# Antibody Fv variants against an SRPBCC family protein

The target was an SRPBCC family protein: MIAFEGPEVILGISKEDLKSEVQDLANIGKLLPEGAVKDFSSKGDKCSFKVKGGVSIHLEKDSENLHENVLIRMRTIVPTPVKFSLEVVATETENGCKCNVRSDADLNPFTRMMVEPALKSLFEEMSEGMKKRFPI

The starting Fv, with its heavy (H:) and light (L:) chains each numbered sequentially, was: VH: EVQLVESGGGLVQPGGSLRLSCAASGYTSYLVGLNWVRQAPGKGLEWVGRIALNNGLTQYSGKFKGRFTISADTSKNTAYLQMNSLRAEDTAVYYCARVDFNYEEEVEVWGQGTLVTVSS VL: DIQMTQSPSSLSASVGDRVTITCRSSQSIDDDDDPKYLEWYQQKPGKAPKLLIYKVSTLQSGVPSRFSGSGSGTDFTLTISSLQPEDFATYYCFQLTRYSYTFGQGTKVEIK

In silico complex, binder last:
């Protein structure tokens, strides 16, 4: 498994309130800038979107055995060869929380070469989206 | 059904150049990689390099020391292998192999190969 | 670059035999930060190679279940449980890394 970490950000929302916010996958969609993804859609525990390069990613919530600081975890459903999890991780701070997006991925080296740049860019954009939505 | 056709092979003198093409017929996919693999007559397979069509990133076997360049034109669904400073040991059948990652499993298709002969 | 060594270089076998081909890599695939992959290919004379197995042990669609792959670290095995007439071919292992891809030298399986 390959670990990818997005930038750590300081947010003006409590960890508990952020946890409530990200449980609705439509709110995850609002963190995704227009230029980063297209065709975001969510229903229940599933969502989908296209990243730059035209790849359509389908995710499903994975709520089993979450560590306390993991507010939400999702896993890819399709494409099957592009296997990664996506987690929002946060710890309380004096004035809100400290948060980052991370992933564990099961990618062969060629698939990694194809998707790693887009995945890292997505994490940077999600981090900026969280800062904009939850300013100090 | 996706099919791959290599072309551009032929006879060339040492020190010369050739550009091979790998054209795919059929639909365009989002996550596509192409590998170039060669096989000298009577010898084993040798990986030359690859390109990811979604982002244009390339990677090469170090054996070629920058003599070979892989590129693609996604509008034509075609990849290229530019071979420069050719040597006798570059004589081989050159295959392209398309790997498509938009399916439930990896889908891999090979062309029939194109022969490059480097001879005085 | 990594090196892949196959054993044996050739073998003779009869239809129905169990055939085992090994592949040893100069570098382990067991690296959590830079995991590597191993594949097996079949090639018949005058034909392009055909992918049999990827991710060490996963059969490609349409490949008969008599083919199996196993191994970890540096040592890998392709097994044909009951050799069929169409299995006489040359077999290659192939290791994928972040920086290079390498074929083994091949193992020719011949009719006895």
């Amino acid at each position: 498994m390959i670990a990818f970490e997005g930038p750590e950000v300081i947010l003006g929302i409590s960890k508990e309130d952020l946890k409530s916010e990200v449980q609705d996958l439509a709110n995850i969609g609002k963190l995704l800038p227009e230029g980063a993804v297209k065709d975001f859609s969510s229903k229940g525990d599933k969502c989908s979107f296209k990243v730059k390069g035209g790849v359509s990613i389908h995710l499903e919530k994975d709520s089993e055995n979450l560590h306390e600081n993991v507010l939400i975890r999702m896993r890819t459903i399709v494409p099957t060869p592009v296997k990664f999890s996506l987690e929002v991780v946060a710890t309380e701070t004096e004035n809100g929380c400290k948060c980052n997006v991370r992933s564990d991925a099961d990618l062969n080296p060629f698939t990694r070469m194809m998707v790693e740049p887009a995945l890292k860019s997505l994490f940077e954009e999600m981090s900026e989206g969280m800062k904009k939505r939850f300013p100090i | 059904e996706v099919q791959l056709v290599e072309s551009g092979g032929g006879l060339v003198q040492p020190g010369g150049s050739l550009r091979l093409s790998c054209a795919a017929s059929g639909y365009t996919s989002y996550l596509v990689g192409l590998n170039w693999v060669r096989q000298a007559p009577g010898k084993g397979l040798e990986w030359v390099g690859r390109i990811a069509l979604n982002n244009g990133l390339t990677q090469y076997s170090g054996k070629f020391k920058g003599r070979f360049t892989i590129s693609a034109d996604t509008s034509k669904n075609t990849a290229y292998l530019q071979m420069n400073s050719l040597r006798a040991e570059d004589t081989a059948v050159y295959y392209c192999a398309r790997v498509d990652f938009n399916y439930e499993e990896e889908v891999e298709v090979w062309g029939q190969g194109t022969l490059v002969t480097v001879s005085s | 670059d990594i090196q892949m060594t196959q054993s044996p270089s050739s073998l003779s076998a009869s239809v129905g035999d169990r055939v085992t081909i090994t592949c040893r890599s100069s570098q382990s695939i067991d690296d959590d930060d830079d995991p590597k992959y191993l594949e097996w290919y079949q090639q018949k004379p005058g034909k392009a190679p055909k992918l049999l197995i990827y991710k060490v042990s996963t059969l490609q669609s349409g490949v008969p279940s008599r083919f199996s792959g196993s191994g970890s670290g540096t040592d890998f095995t392709l097994t044909i449980s009951s050799l069929q007439p169409e299995d006489f071919a040359t077999y290659y292992c192939f290791q994928l890394t972040r920086y290079s891809y390498t074929f083994g030298q091949g193992t020719k399986v011949e009719i006895k």

All structures and binding outcomes here came from computation rather than experiment.

## H:Leu34 to Trp and L:Thr97 to Ala

Both original residues lay at the margin of the interface, H:Leu34 grazing the target's Phe110 and L:Thr97 its Pro109. With these changes, predicted binding became far worse, and the starting design remained the baseline. The mutant had no reliable pose. The bulky indole may have disturbed CDR-H1, but its effect could not be separated from the alanine's.

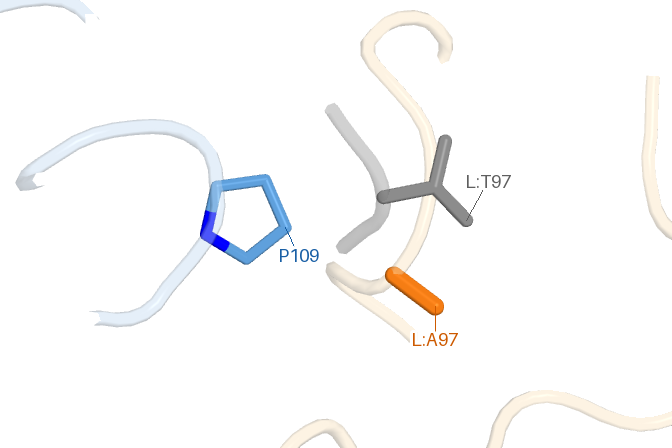
L:Thr97 to Ala beside Pro109, with the old side chain gray, the new one orange and the target blue. The close-ups each come from a single predicted structure, whose polar contacts are dashed; the description keeps to bonds found in a majority of the models.

## H:Phe101 to Val

In CDR-H3, H:Phe101 packed against target Pro81 and Met114. The valine mutant far outperformed the baseline in predicted binding and replaced it. Valine kept both contacts, which suggested that a compact hydrophobic side chain fitted this space more comfortably than an aromatic ring.

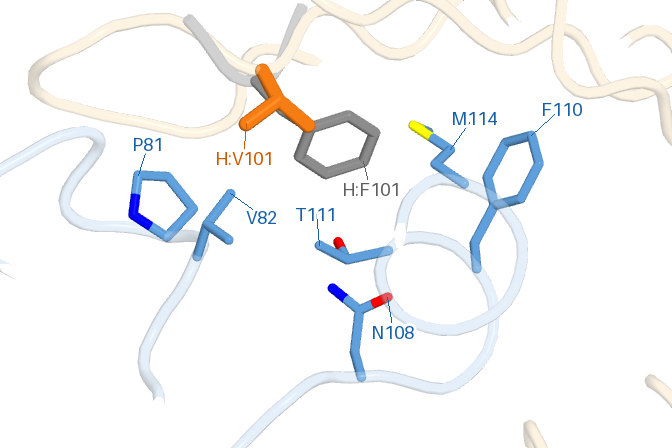
H:Phe101 to Val among target Pro81, Phe110 and Met114.

## H:Tyr30 to Leu and H:Asn102 to Ser

H:Tyr30 rested on target Val55, while H:Asn102 skimmed Pro79, Thr80 and Pro81. With both changes, the Fv was predicted to grip better, and the pair was carried forward.

The leucine covered target Gly53 and Gly54 as well as Val55, and neighboring H:Leu31 reached Val115. The serine only brushed Pro79, and a backbone hydrogen bond to Thr80 passed from H:Tyr103 to H:Glu104. Closer packing over the glycines was a plausible cause, though neither change was tested alone.

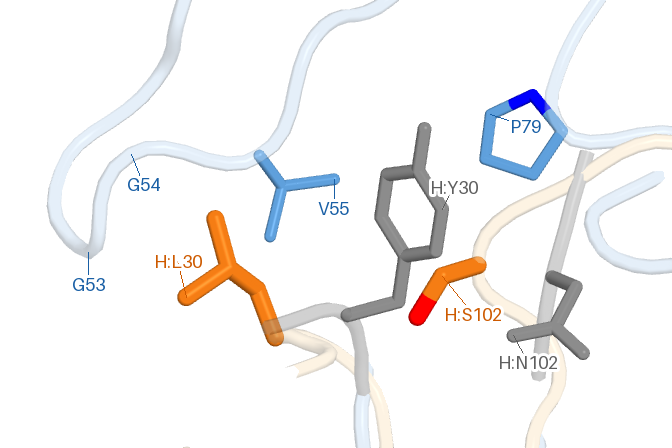
H:Tyr30 to Leu and H:Asn102 to Ser with target Gly53, Gly54, Val55 and Pro79.

## H:Leu30 to Phe and H:Leu34 to Lys

H:Leu30 lay across target Gly53 to Val55, and H:Leu34 just reached Phe110. The prediction for this pair was weaker binding, so the baseline stood.

Phenylalanine kept Val55 but traded the glycines for Pro79, while lysine stayed marginal. H:Leu31 shifted from target Val55 and Val115 to Met114, H:Tyr103 engaged Ser56, and H:Glu104 lost its bond to Thr80. The new contacts apparently did not repay those lost.

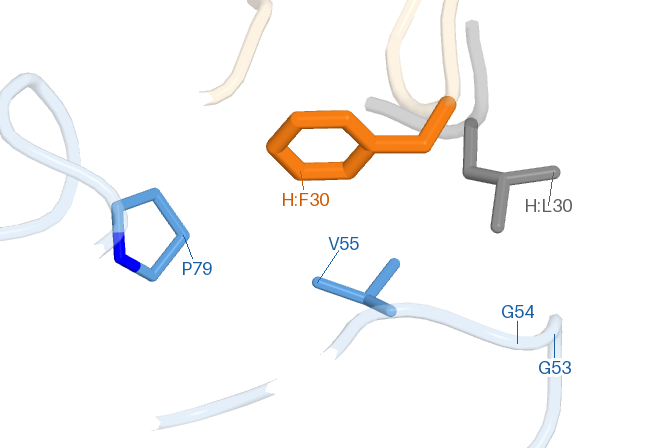
H:Leu30 to Phe near target Gly53, Gly54, Val55 and Pro79.

## H:Gly33 to Lys

H:Gly33 made glancing contact with Phe110 and Met114 on the target helix. With lysine there, the Fv was expected to fall far short of the baseline, and the change was dropped. No dependable complex emerged, possibly because a long, charged side chain had no room against those hydrophobic residues.

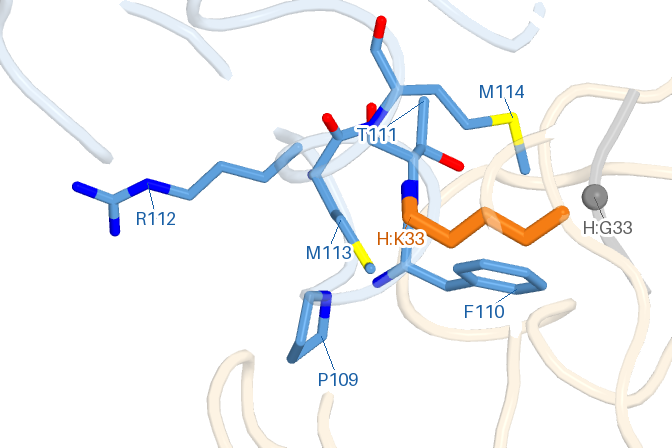
H:Gly33 to Lys, laid onto the earlier pose beside target Pro109 through Met114.

## H:Asn35 to Leu and H:Val99 to Ser

Both positions faced target Phe110, H:Asn35 touching it lightly and H:Val99 packing against it. Modelled binding became much worse, and neither change was kept. The pose was too uncertain to interpret. Serine may have removed nonpolar support for the ring, or leucine may have upset packing beneath the loops.

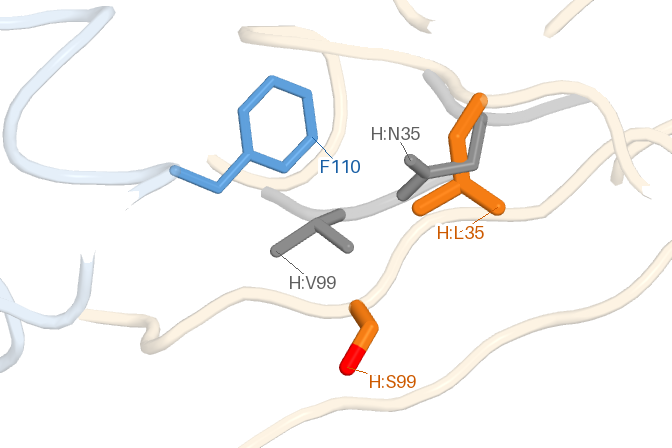
H:Asn35 to Leu and H:Val99 to Ser, laid onto the earlier pose near target Phe110.

## H:Glu106 to Leu

H:Glu106 in CDR-H3 leaned on target Pro81. The leucine mutant underperformed the baseline by a wide margin in predicted binding and was set aside. Leucine still met Pro81, so the contacts did not explain the loss. The carboxylate may have better suited the polar surroundings of target Asn108 and Thr111.

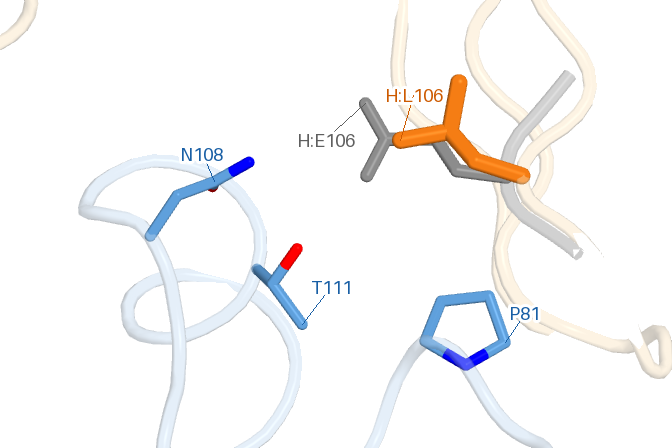
H:Glu106 to Leu with target Pro81, Asn108 and Thr111.

## H:Tyr103 to Arg

H:Tyr103 shared a hydrogen bond with target Thr80, main chain to main chain. With arginine, the predicted grip was about the same, and tyrosine stayed. The bond survived, consistent with a position that contributed mainly through its backbone.

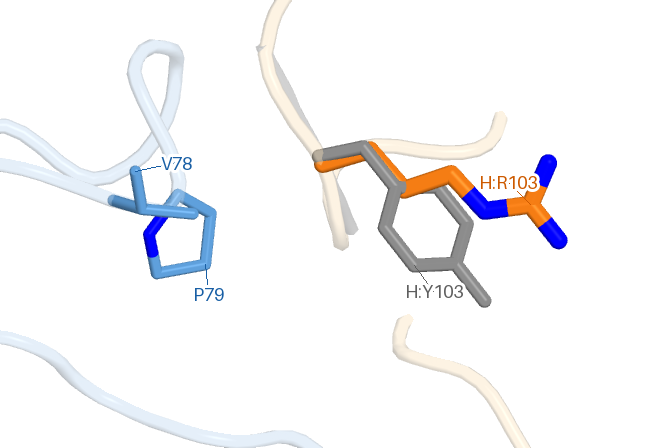
H:Tyr103 to Arg beside target Val78 and Pro79.

## H:Gly33 to Arg and L:Tyr37 to Arg

H:Gly33 grazed target Phe110 and Met114, while L:Tyr37 lay along Leu107 to Pro109 and hydrogen-bonded to Asp106 and the Leu107 backbone. The computed verdict was far worse binding, and the baseline held. No convincing pose was found. Crowding at H:33 would fit the earlier lysine result, although losing the tyrosine could also have mattered.

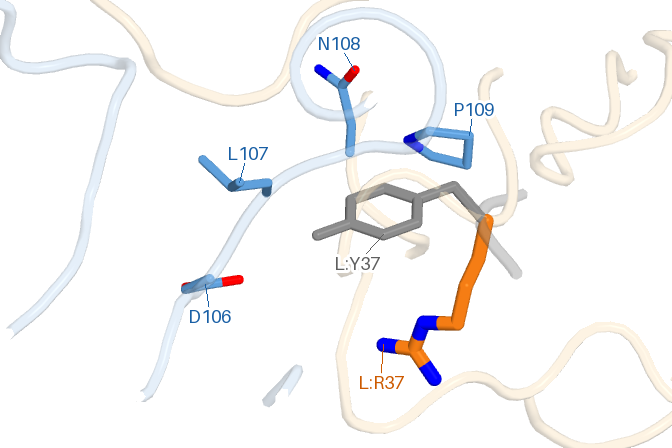
L:Tyr37 to Arg, laid onto the earlier pose near target Asp106 through Pro109.

## H:Leu34 to Asp and L:Pro35 to Glu

H:Leu34 had only slight contact with target Phe110, as did L:Pro35 with Met1. Carrying both acidic residues, the Fv was predicted to outbind the baseline and took its place.

Aspartate remained marginal, and glutamate found no lasting partner. Elsewhere, L:Asp32 gained a salt bridge to target Arg112, L:Asp33 packed against Ile2 and H:Val99 reached Met114, while L:Tyr37 lost its Asp106 bond and Leu107 packing. The benefit therefore looked indirect, perhaps because removing the proline let CDR-L1 resettle, but either change could have been responsible.

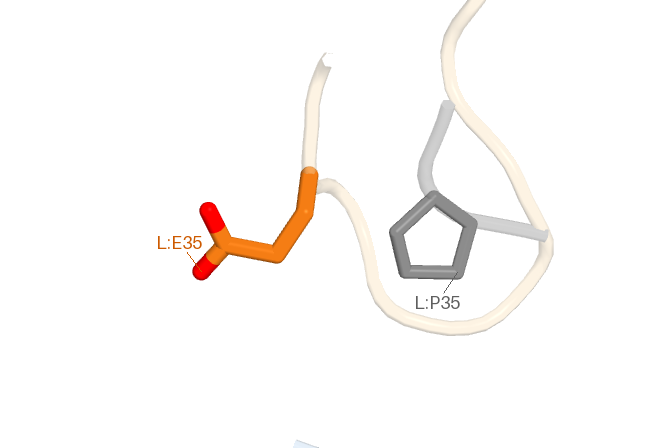
L:Pro35 to Glu, with the old binder laid onto the new pose and no target residue near enough to draw.

## H:Arg50 to Trp and H:Val99 to Ile

H:Arg50 packed against target Phe110 and Met113, and H:Val99 against Phe110 and Met114. Predicted binding got worse with this pair, which was discarded.

Tryptophan added Met114 to that position's contacts, whereas isoleucine lost it. H:Asn35, L:Leu96 and L:Tyr101 also closed in on Phe110. Given the outcome, this extra contact may have reflected crowding around the helix.

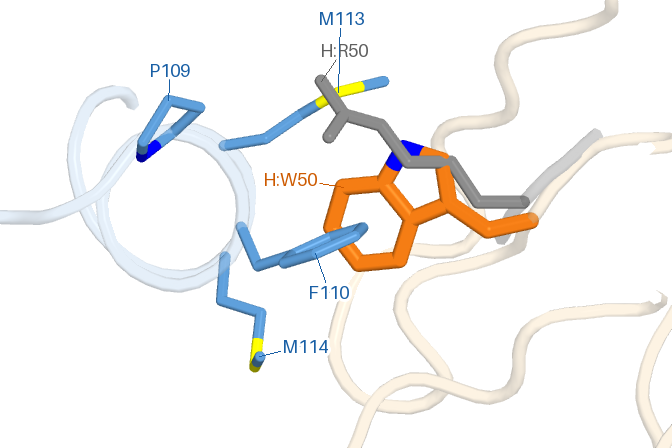
H:Arg50 to Trp against target Pro109, Phe110, Met113 and Met114.

## H:Glu106 to Lys and L:Tyr101 to Glu

In this baseline, H:Glu106 touched target Pro81 and hydrogen-bonded to Asn108, while L:Tyr101 bonded to the Phe110 backbone. The mutant's modelled binding fell below the baseline's, and both original residues stayed. The replacements only skimmed their partners, and H:Val99 came off Phe110. Losing the hydrogen bonds probably contributed, though the cost of each change was unresolved.

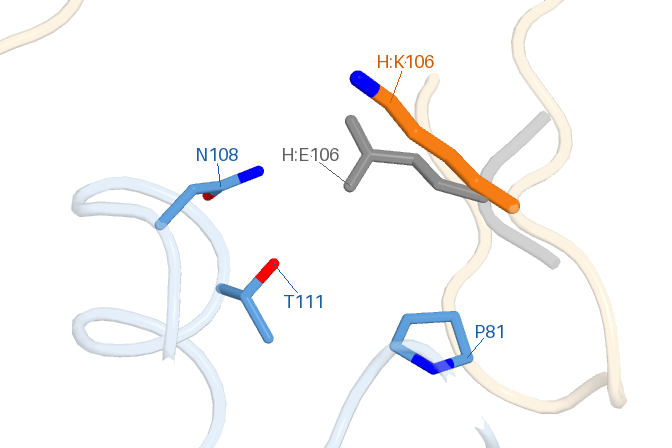
H:Glu106 to Lys with target Pro81, Asn108 and Thr111.

## H:Asn54 to Phe

H:Asn54 in CDR-H2 sat against target Met114 and hydrogen-bonded to its backbone. With phenylalanine, the Fv was predicted to hold the target far more weakly, so asparagine was retained.

The ring touched target Val51, Lys52 and Met114 but could not supply the bond. H:Val101 gained Val82, yet H:Leu30 lost Gly54 and Val55, and H:Leu31 lost Val115. The change seemed both to remove a polar anchor and to displace CDR-H1.

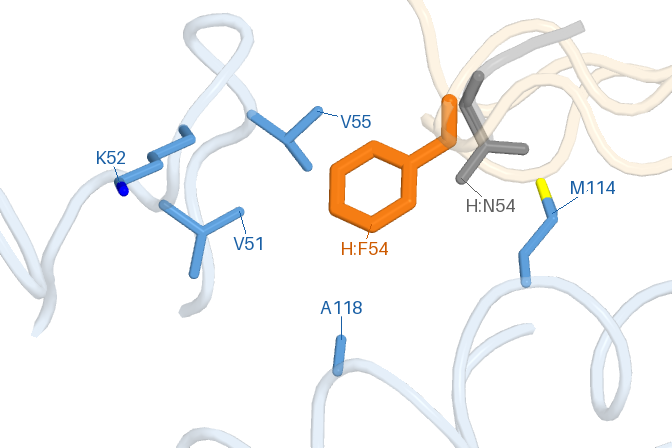
H:Asn54 to Phe among target Val51, Lys52, Val55 and Met114.

## H:Val101 to Phe and H:Glu105 to Asp

H:Val101 rested on target Pro81, which H:Glu105 only brushed. With these changes included, expected binding dropped far below the baseline, and neither was kept.

Aspartate remained peripheral. The ring contacted target Pro81, Phe110, Thr111 and Met114, but H:Leu31 lost Val115, H:Val99 lost Met114 and H:Tyr103 lost its backbone bond to Thr80. Since valine alone had earlier beaten phenylalanine here, the ring's bulk was the likelier cause.

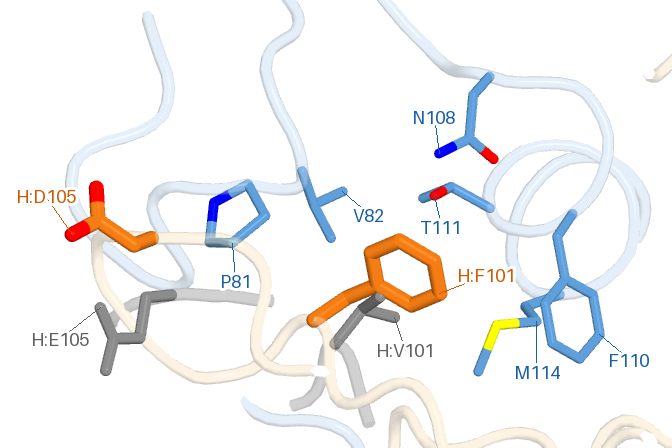
H:Val101 to Phe and H:Glu105 to Asp with target Pro81, Phe110, Thr111 and Met114.

## The final design and what the predictions favored

The best design combined H:Tyr30 to Leu, H:Leu34 to Asp, H:Phe101 to Val, H:Asn102 to Ser and L:Pro35 to Glu. It had a confidently modelled interface and far better predicted binding than the start.

Its sequence was: VH: EVQLVESGGGLVQPGGSLRLSCAASGYTSLLVGDNWVRQAPGKGLEWVGRIALNNGLTQYSGKFKGRFTISADTSKNTAYLQMNSLRAEDTAVYYCARVDVSYEEEVEVWGQGTLVTVSS VL: DIQMTQSPSSLSASVGDRVTITCRSSQSIDDDDDEKYLEWYQQKPGKAPKLLIYKVSTLQSGVPSRFSGSGSGTDFTLTISSLQPEDFATYYCFQLTRYSYTFGQGTKVEIK

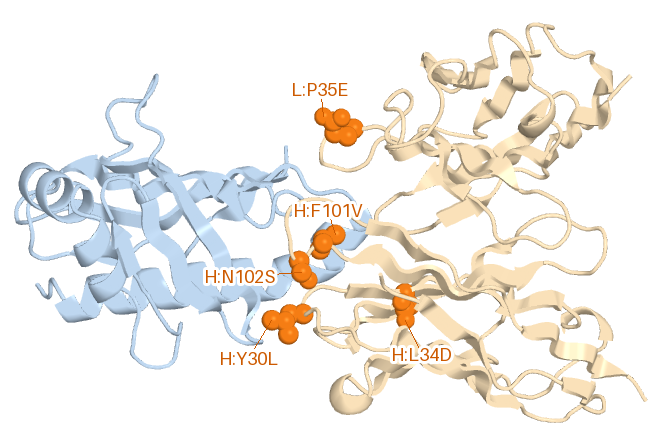
The final complex, with the target pale blue, the binder pale orange and the changed side chains as orange spheres.

The predictions favored moderately sized aliphatic side chains on the target's nonpolar surfaces: H:Val101 on Pro81, H:Val99 on Phe110 and Met114, and H:Leu30 and H:Leu31 around Val55. Of these, only H:Val101 was supported by an isolated change. H:Arg50, H:Ala52 and H:Leu57 completed the packing around the helix.

Polar anchors framed that packing. H:Asn54, H:Asn55, L:Tyr37 and L:Tyr101 bonded to the target backbone, H:Glu106 to Asn108, and the CDR-H3 main chain to Thr80, with either tyrosine or arginine tolerated at H:103. L:Asp32 and L:Lys55 formed salt bridges with target Arg112 and Asp106, respectively.

The predictions disfavored long basic residues in place of H:Gly33, phenylalanine at H:54 or H:101, and loss of the carboxylate at H:106. Mutants that introduced aromatic rings often gained contacts yet fared worse, so the favored side chains were those that fitted without displacing their neighbors.